The target is the DUF4159 domain-containing protein from a Gammaproteobacteria bacterium.

Target sequence: MTVAAMTRLRLRRIVALAILLITPTLQAQDGSPEYVDLRFVTVASDQQTEWAPLLRKRRDVVQEQGMAFFHVFQRLRGPLGVYLIVTPHTPVGTPASERANTYWLEDLQKTVASQSLITAINYTGPPTNSWSHPAEPFMLARRFTAAADQSNSYGQWLAGELSPAYRDAGVDDARTLRAVVGWGPGTWIHLTFMDSWPGKRLGLDQSMLNRGAAMVVGEEYYLYSFREDLSYTAD

Starting binder, an 82-residue minibinder: GDDDDDEEELRHDLSALKSYFKQMGAPKEEMREQIENFLEENDLDSEEAEEAAEEFLAKADDDFDEAFDEFSDALIEARRRR

None of these binders has been made or tested, and every structure and binding effect is a prediction.

The parent sequence, meaning the best design so far, is initially the starting binder, which has no reliable placement on the target and so no contacts to assign. Do p.Tyr20Ala in helix 1 and p.Arg79Gln in helix 4 hurt or help binding? They are predicted to hurt. The mutant loses an aromatic ring and a positive charge and remains unplaced, so contacts offer no explanation.

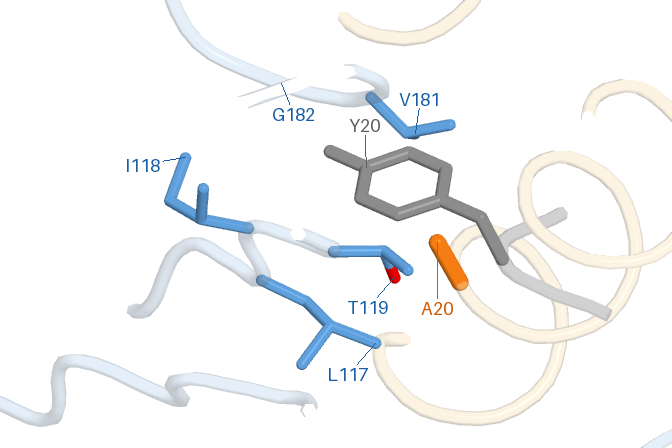
The binder's p.Tyr20Ala near target Leu117, Thr119 and Val181, with the old side chain gray, the new one orange and target residues blue. The close-ups each come from a single predicted structure, whose polar contacts are dashed; some don't hold up in repeat predictions, and the text doesn't count them.

Can you tell whether p.Asp5Glu in helix 1 and p.Glu40Asn in helix 2, made in the same unplaced parent sequence, damage binding? Yes, predicted binding suffers. One acid is lengthened and another gives way to a neutral amide, but no dependable interface emerges.

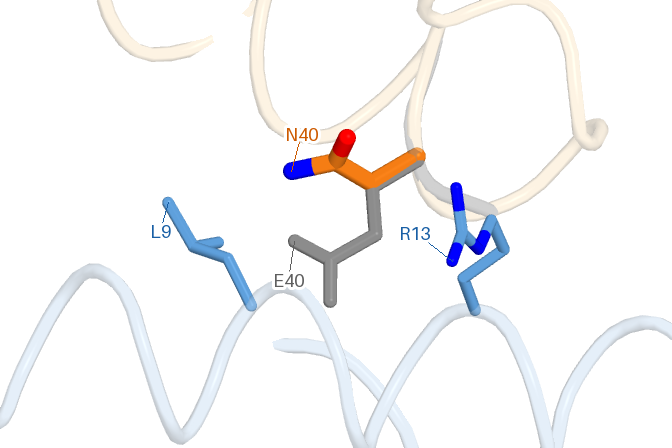
The binder's p.Glu40Asn with target Leu9 and Arg13, the old binder overlaid on the new pose.

Would you expect p.His12Phe and p.Tyr20Lys, both in helix 1, to improve, impair or maintain binding? They likely impair it. The helix gains a hydrophobic ring at one position and trades one for a charge at another, and its placement stays uncertain.

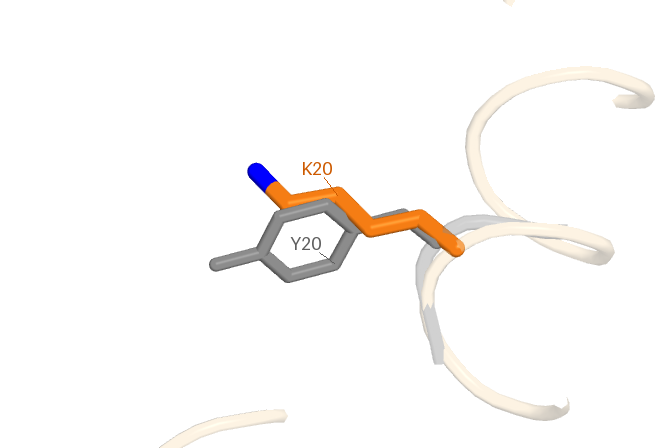
The binder's p.Tyr20Lys, with the old binder overlaid on the new pose and no target residue near enough to draw.

After p.Ala16Ser in helix 1 and p.Glu41Val in helix 2, does the binder bind more or less avidly? Less avidly, the modelling suggests. Serine and valine generally favor helices less than the residues they replace, though without a trustworthy pose that explanation is a guess.

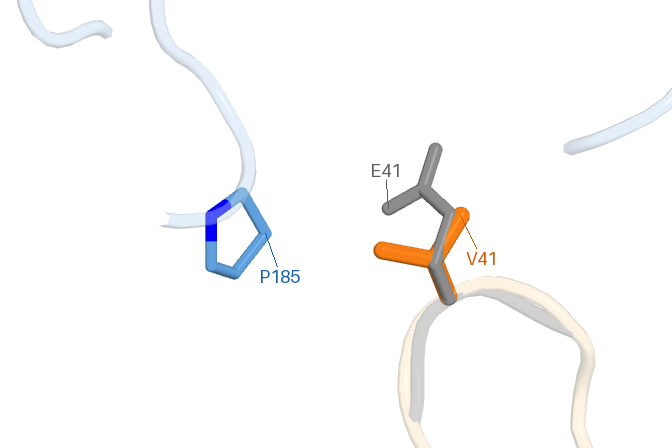
The binder's p.Glu41Val with target Pro185, the old binder overlaid on the new pose.

If p.Lys18Glu in helix 1 and p.Gln34Arg in helix 2 were made, would binding suffer? Yes, it is expected to. Reversing one charge and adding another leaves the binder with no settled position.

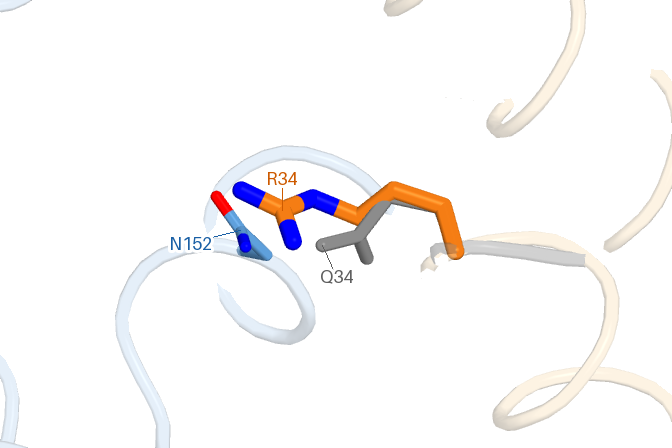
The binder's p.Gln34Arg with target Asn152, the old binder overlaid on the new pose.

Do p.Asp6Ser in helix 1 and p.Gln34Met in helix 2 help or hurt? They hurt computed binding. Both mutants that replace the binder's Gln34 fare worse, but each carries a second mutation and neither docks convincingly, so the cause is open.

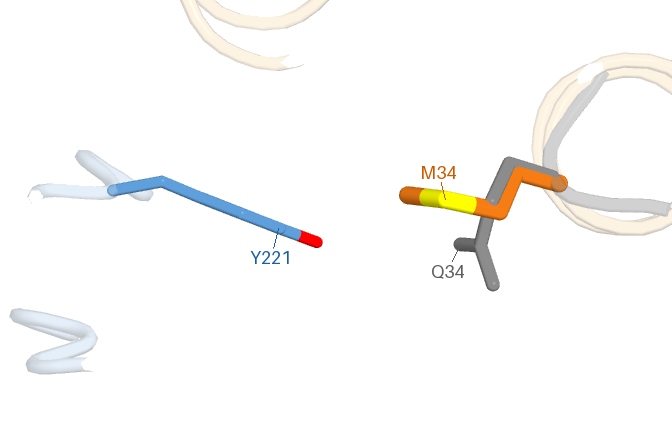
The binder's p.Gln34Met with target Tyr221, the old binder overlaid on the new pose.

Can you tell whether p.His12Ile in helix 1 and p.Glu41Gln in helix 2 damage binding? No, predicted binding roughly holds. A hydrophobic branch and a neutralized acid still give no reliable pose, and the parent sequence is kept.

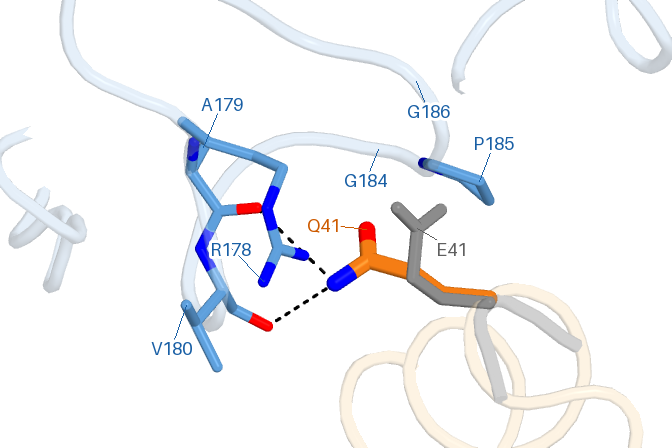
The binder's p.Glu41Gln near target Val180, Gly184 and Pro185.

The binder's Asp2 and Glu9, early in helix 1, have no known partners. Would p.Asp2Trp and p.Glu9Trp improve, impair or maintain binding? They likely maintain it. Trp9 rests against target Pro33 and Ile121, reasonable nonpolar partners for a large ring, while Trp2 finds no lasting contact. The pair brings no clear gain and is not adopted.

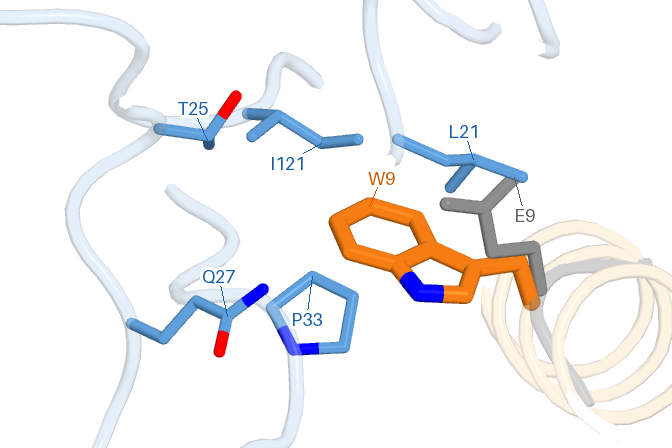
The binder's p.Glu9Trp near target Leu21, Pro33 and Ile121, the old binder overlaid on the new pose.

After p.Ser15Tyr in helix 1 and p.Glu41Tyr in helix 2, is binding more or less avid? Less avid, by prediction. The added rings do not settle the binder anywhere, so the loss has no structural explanation.

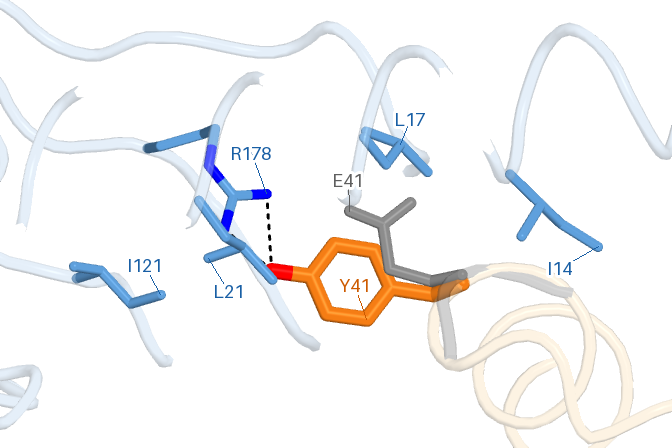
The binder's p.Glu41Tyr near target Leu17, Ile121 and Arg178, the old binder overlaid on the new pose.

If p.Glu9Tyr in helix 1 and p.Asn37Ile in helix 2 were made, would binding suffer? Yes, modelled binding declines. Here too, a more hydrophobic surface fails to produce a credible pose.

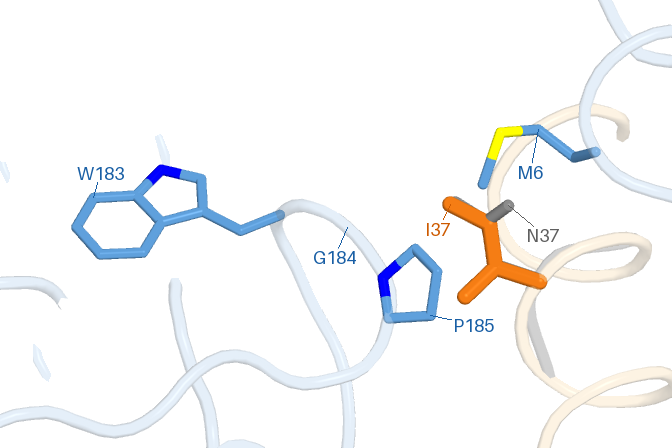
The binder's p.Asn37Ile near target Trp183, Gly184 and Pro185, the old binder overlaid on the new pose.

The parent sequence is still the unplaced starting binder. Do p.Glu9Gln in helix 1 and p.Glu41Gln in helix 2 hurt or help? They are predicted to help, and this mutant becomes the parent sequence. The binder now has a defined pose, with Gln9 hydrogen-bonded to target Tyr35 and Gln41 to the backbone of target Val180, both strand residues. Glutamine keeps glutamate's reach, sheds its charge and can donate hydrogen bonds, which may suit these sites. Since p.Glu41Gln brought no gain alongside p.His12Ile, it cannot take the credit alone.

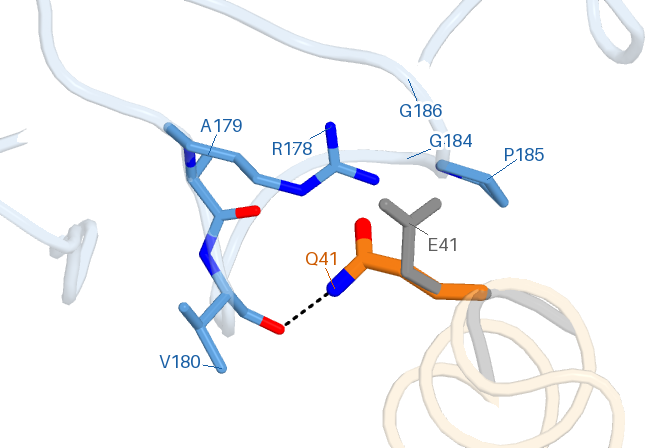
The binder's p.Glu41Gln with target Arg178, Ala179, Val180 and Pro185.

The binder's Lys18 in helix 1 now leans on target Val92, and its Glu40 in helix 2 on target Pro185, both loop residues. Can you tell whether p.Lys18Leu and p.Glu40Arg damage the interface? No, computed binding is about the same, and the parent sequence stays. Leu18 keeps the Val92 contact, perhaps doing what lysine's hydrocarbon stem did. Arg40 only grazes Pro185, and the binder's Tyr20 loses its hydrogen bond to the backbone of target Leu117, apparently at little net cost.

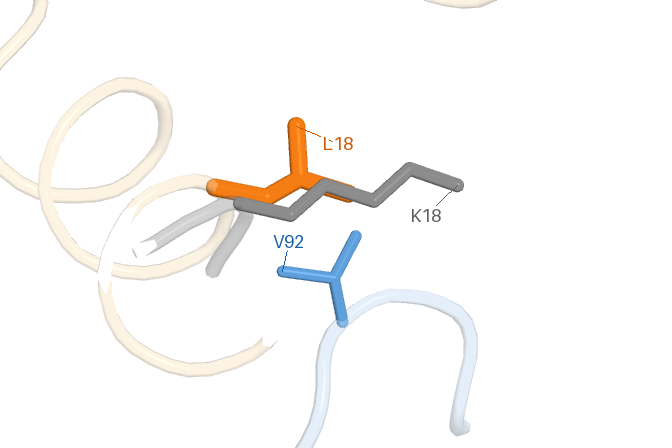
The binder's p.Lys18Leu beside target Val92.

In the parent sequence, Tyr20 of helix 1 makes that backbone bond and lies against target Leu117, Val181 and Gly182, while Arg82 at the binder's tail has no regular partner. Would p.Tyr20Asn and p.Arg82Gln improve, impair or maintain binding? They likely improve it, and both are carried forward. Asn20 still touches Leu117 and Val181 and now hydrogen-bonds to target Thr119, while Gln82 stays free.

Elsewhere, the binder's Ser19 gains a bond to the backbone of target Thr90, and its Asn37 settles against target Trp183 and Gly184. Its Asp13 and Ala16 lose contacts with target Tyr35, and its Gln34 loses a bond to the backbone of target Gly182. The smaller amide plausibly lets helix 1 seat differently, although the tail mutation may also contribute.

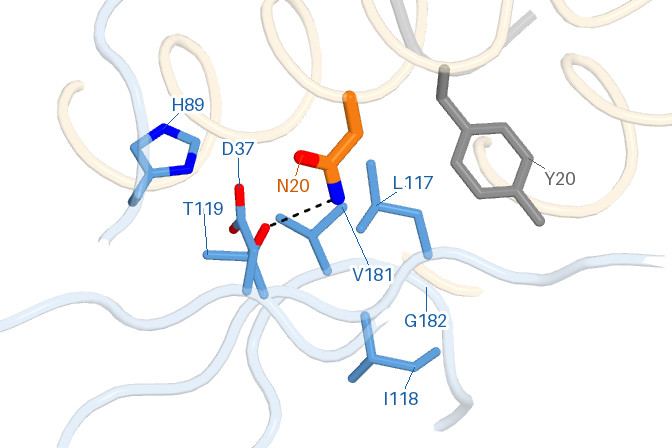
The binder's p.Tyr20Asn among target His89, Leu117, Thr119 and Val181.

The binder's Ala16 touches target Thr119, one helical turn from Asn20 and its bond to the same threonine. After p.Ala16Ile and p.Asn20Phe, does the binder bind more or less avidly? Far less avidly, the prediction says, and the mutant is dropped. It can no longer be placed reliably. Phenylalanine cannot make the side-chain hydrogen bonds that tyrosine and asparagine made here, and enlarging both neighbors at once may crowd the target's strands.

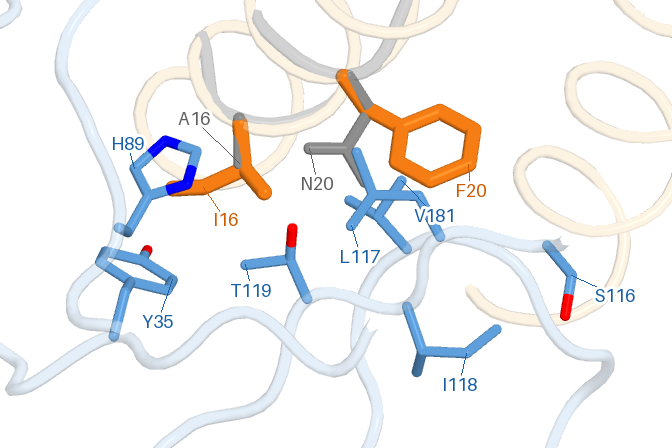
The binder's p.Asn20Phe and p.Ala16Ile near target Tyr35, Leu117, Thr119 and Val181, the mutant overlaid on the earlier design's pose.

The binder's Glu8 in helix 1 has no stable contact, and Gly25 in the following loop just brushes Leu105 on a target helix. If p.Glu8Tyr and p.Gly25Tyr were made, would binding suffer? Yes, it is predicted to, so the parent sequence stands. Tyr25 lies against Leu105, Tyr8 skims target Ser32, and the binder's Ser19 gains contact with target Val92. These additions do not explain the decline, but the loop may need glycine's flexibility.

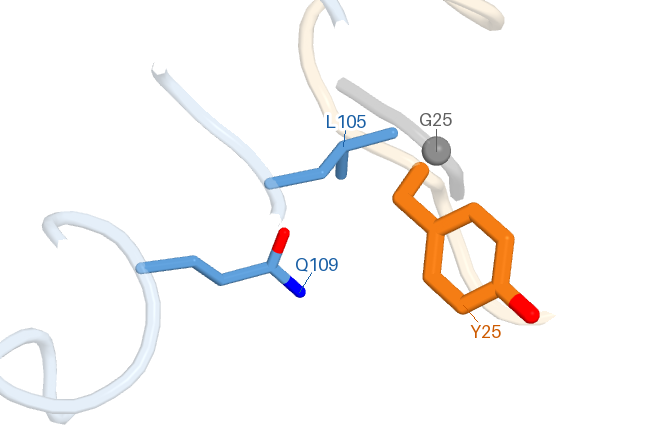
The binder's p.Gly25Tyr beside target Leu105 and Gln109.

In helix 1 of the parent sequence, Ala16 still touches target Thr119, and Lys22 forms a salt bridge with target Glu98. Do p.Ala16Ile and p.Lys22Phe hurt or help? They help predicted binding greatly, and both are kept. Ile16 nestles among target Tyr35, His89, Thr119 and Val181, while Phe22 trades the salt bridge for contact with Asn101 on a target helix.

The pose shifts. The backbones of the binder's Gln23 and Met24 gain hydrogen bonds to target Arg39 and Gln109, respectively, and its Ser19 rests on target Val92. Its Gln9 and Asp13 lose their bonds to target Tyr35, and its Lys18 leaves Val92. Isoleucine probably fills space that alanine left empty. Its opposite fortunes in the two mutants suggest that it depends on keeping Asn20, adding Phe22, or both.

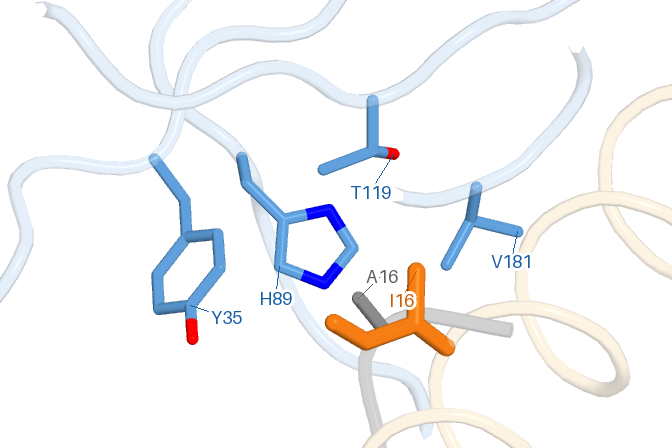
The binder's p.Ala16Ile among target Tyr35, His89, Thr119 and Val181.

This mutant is the best design overall, with a confidently modelled interface and far better predicted binding than the start. It carries p.Glu9Gln, p.Ala16Ile, p.Asn20 in place of Tyr20, p.Lys22Phe, p.Glu41Gln and p.Arg82Gln.

Final binder: GDDDDDEEQLRHDLSILKSNFFQMGAPKEEMREQIENFLEQNDLDSEEAEEAAEEFLAKADDDFDEAFDEFSDALIEARRRQ

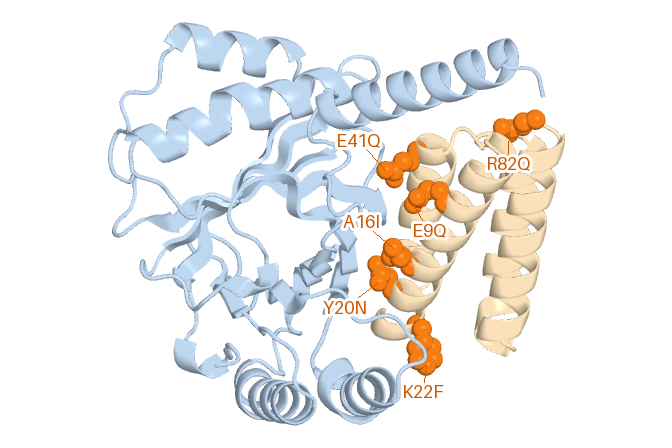
The whole final complex, with the target pale blue, the binder pale orange and side chains that differ from the start as orange spheres.

The predictions favor a binder whose first helix covers the target's strands around Tyr35, Leu117, Thr119 and Val181. That means a branched hydrophobic residue at binder position 16, flanked by His12 and Leu17, and a small amide at 20 that can bond to target Thr119. Further along, they favor a small hydroxyl at 19 for the backbone of target Val92, an aromatic ring at 22 against target Asn101, glutamine at 23 for target Arg39 and the Thr90 backbone, and methionine at 24 along target Gln115 to Leu117.

On helix 2 they favor polar side chains. The binder's Glu30 bonds to target Ser116, its Gln34 and Asn37 bond to the backbones of target Leu117 and Gly182, respectively, and its Glu40 and Gln41 rest on target Pro185.

Every mutation was tried in a pair, so these preferences are inferences. With that limit, the predictions argue against enlarging binder positions 16 and 20 together, removing hydrogen bonding at 20, replacing the amides at 34 and 37, and adding aromatic rings at the margins simply to gain contact.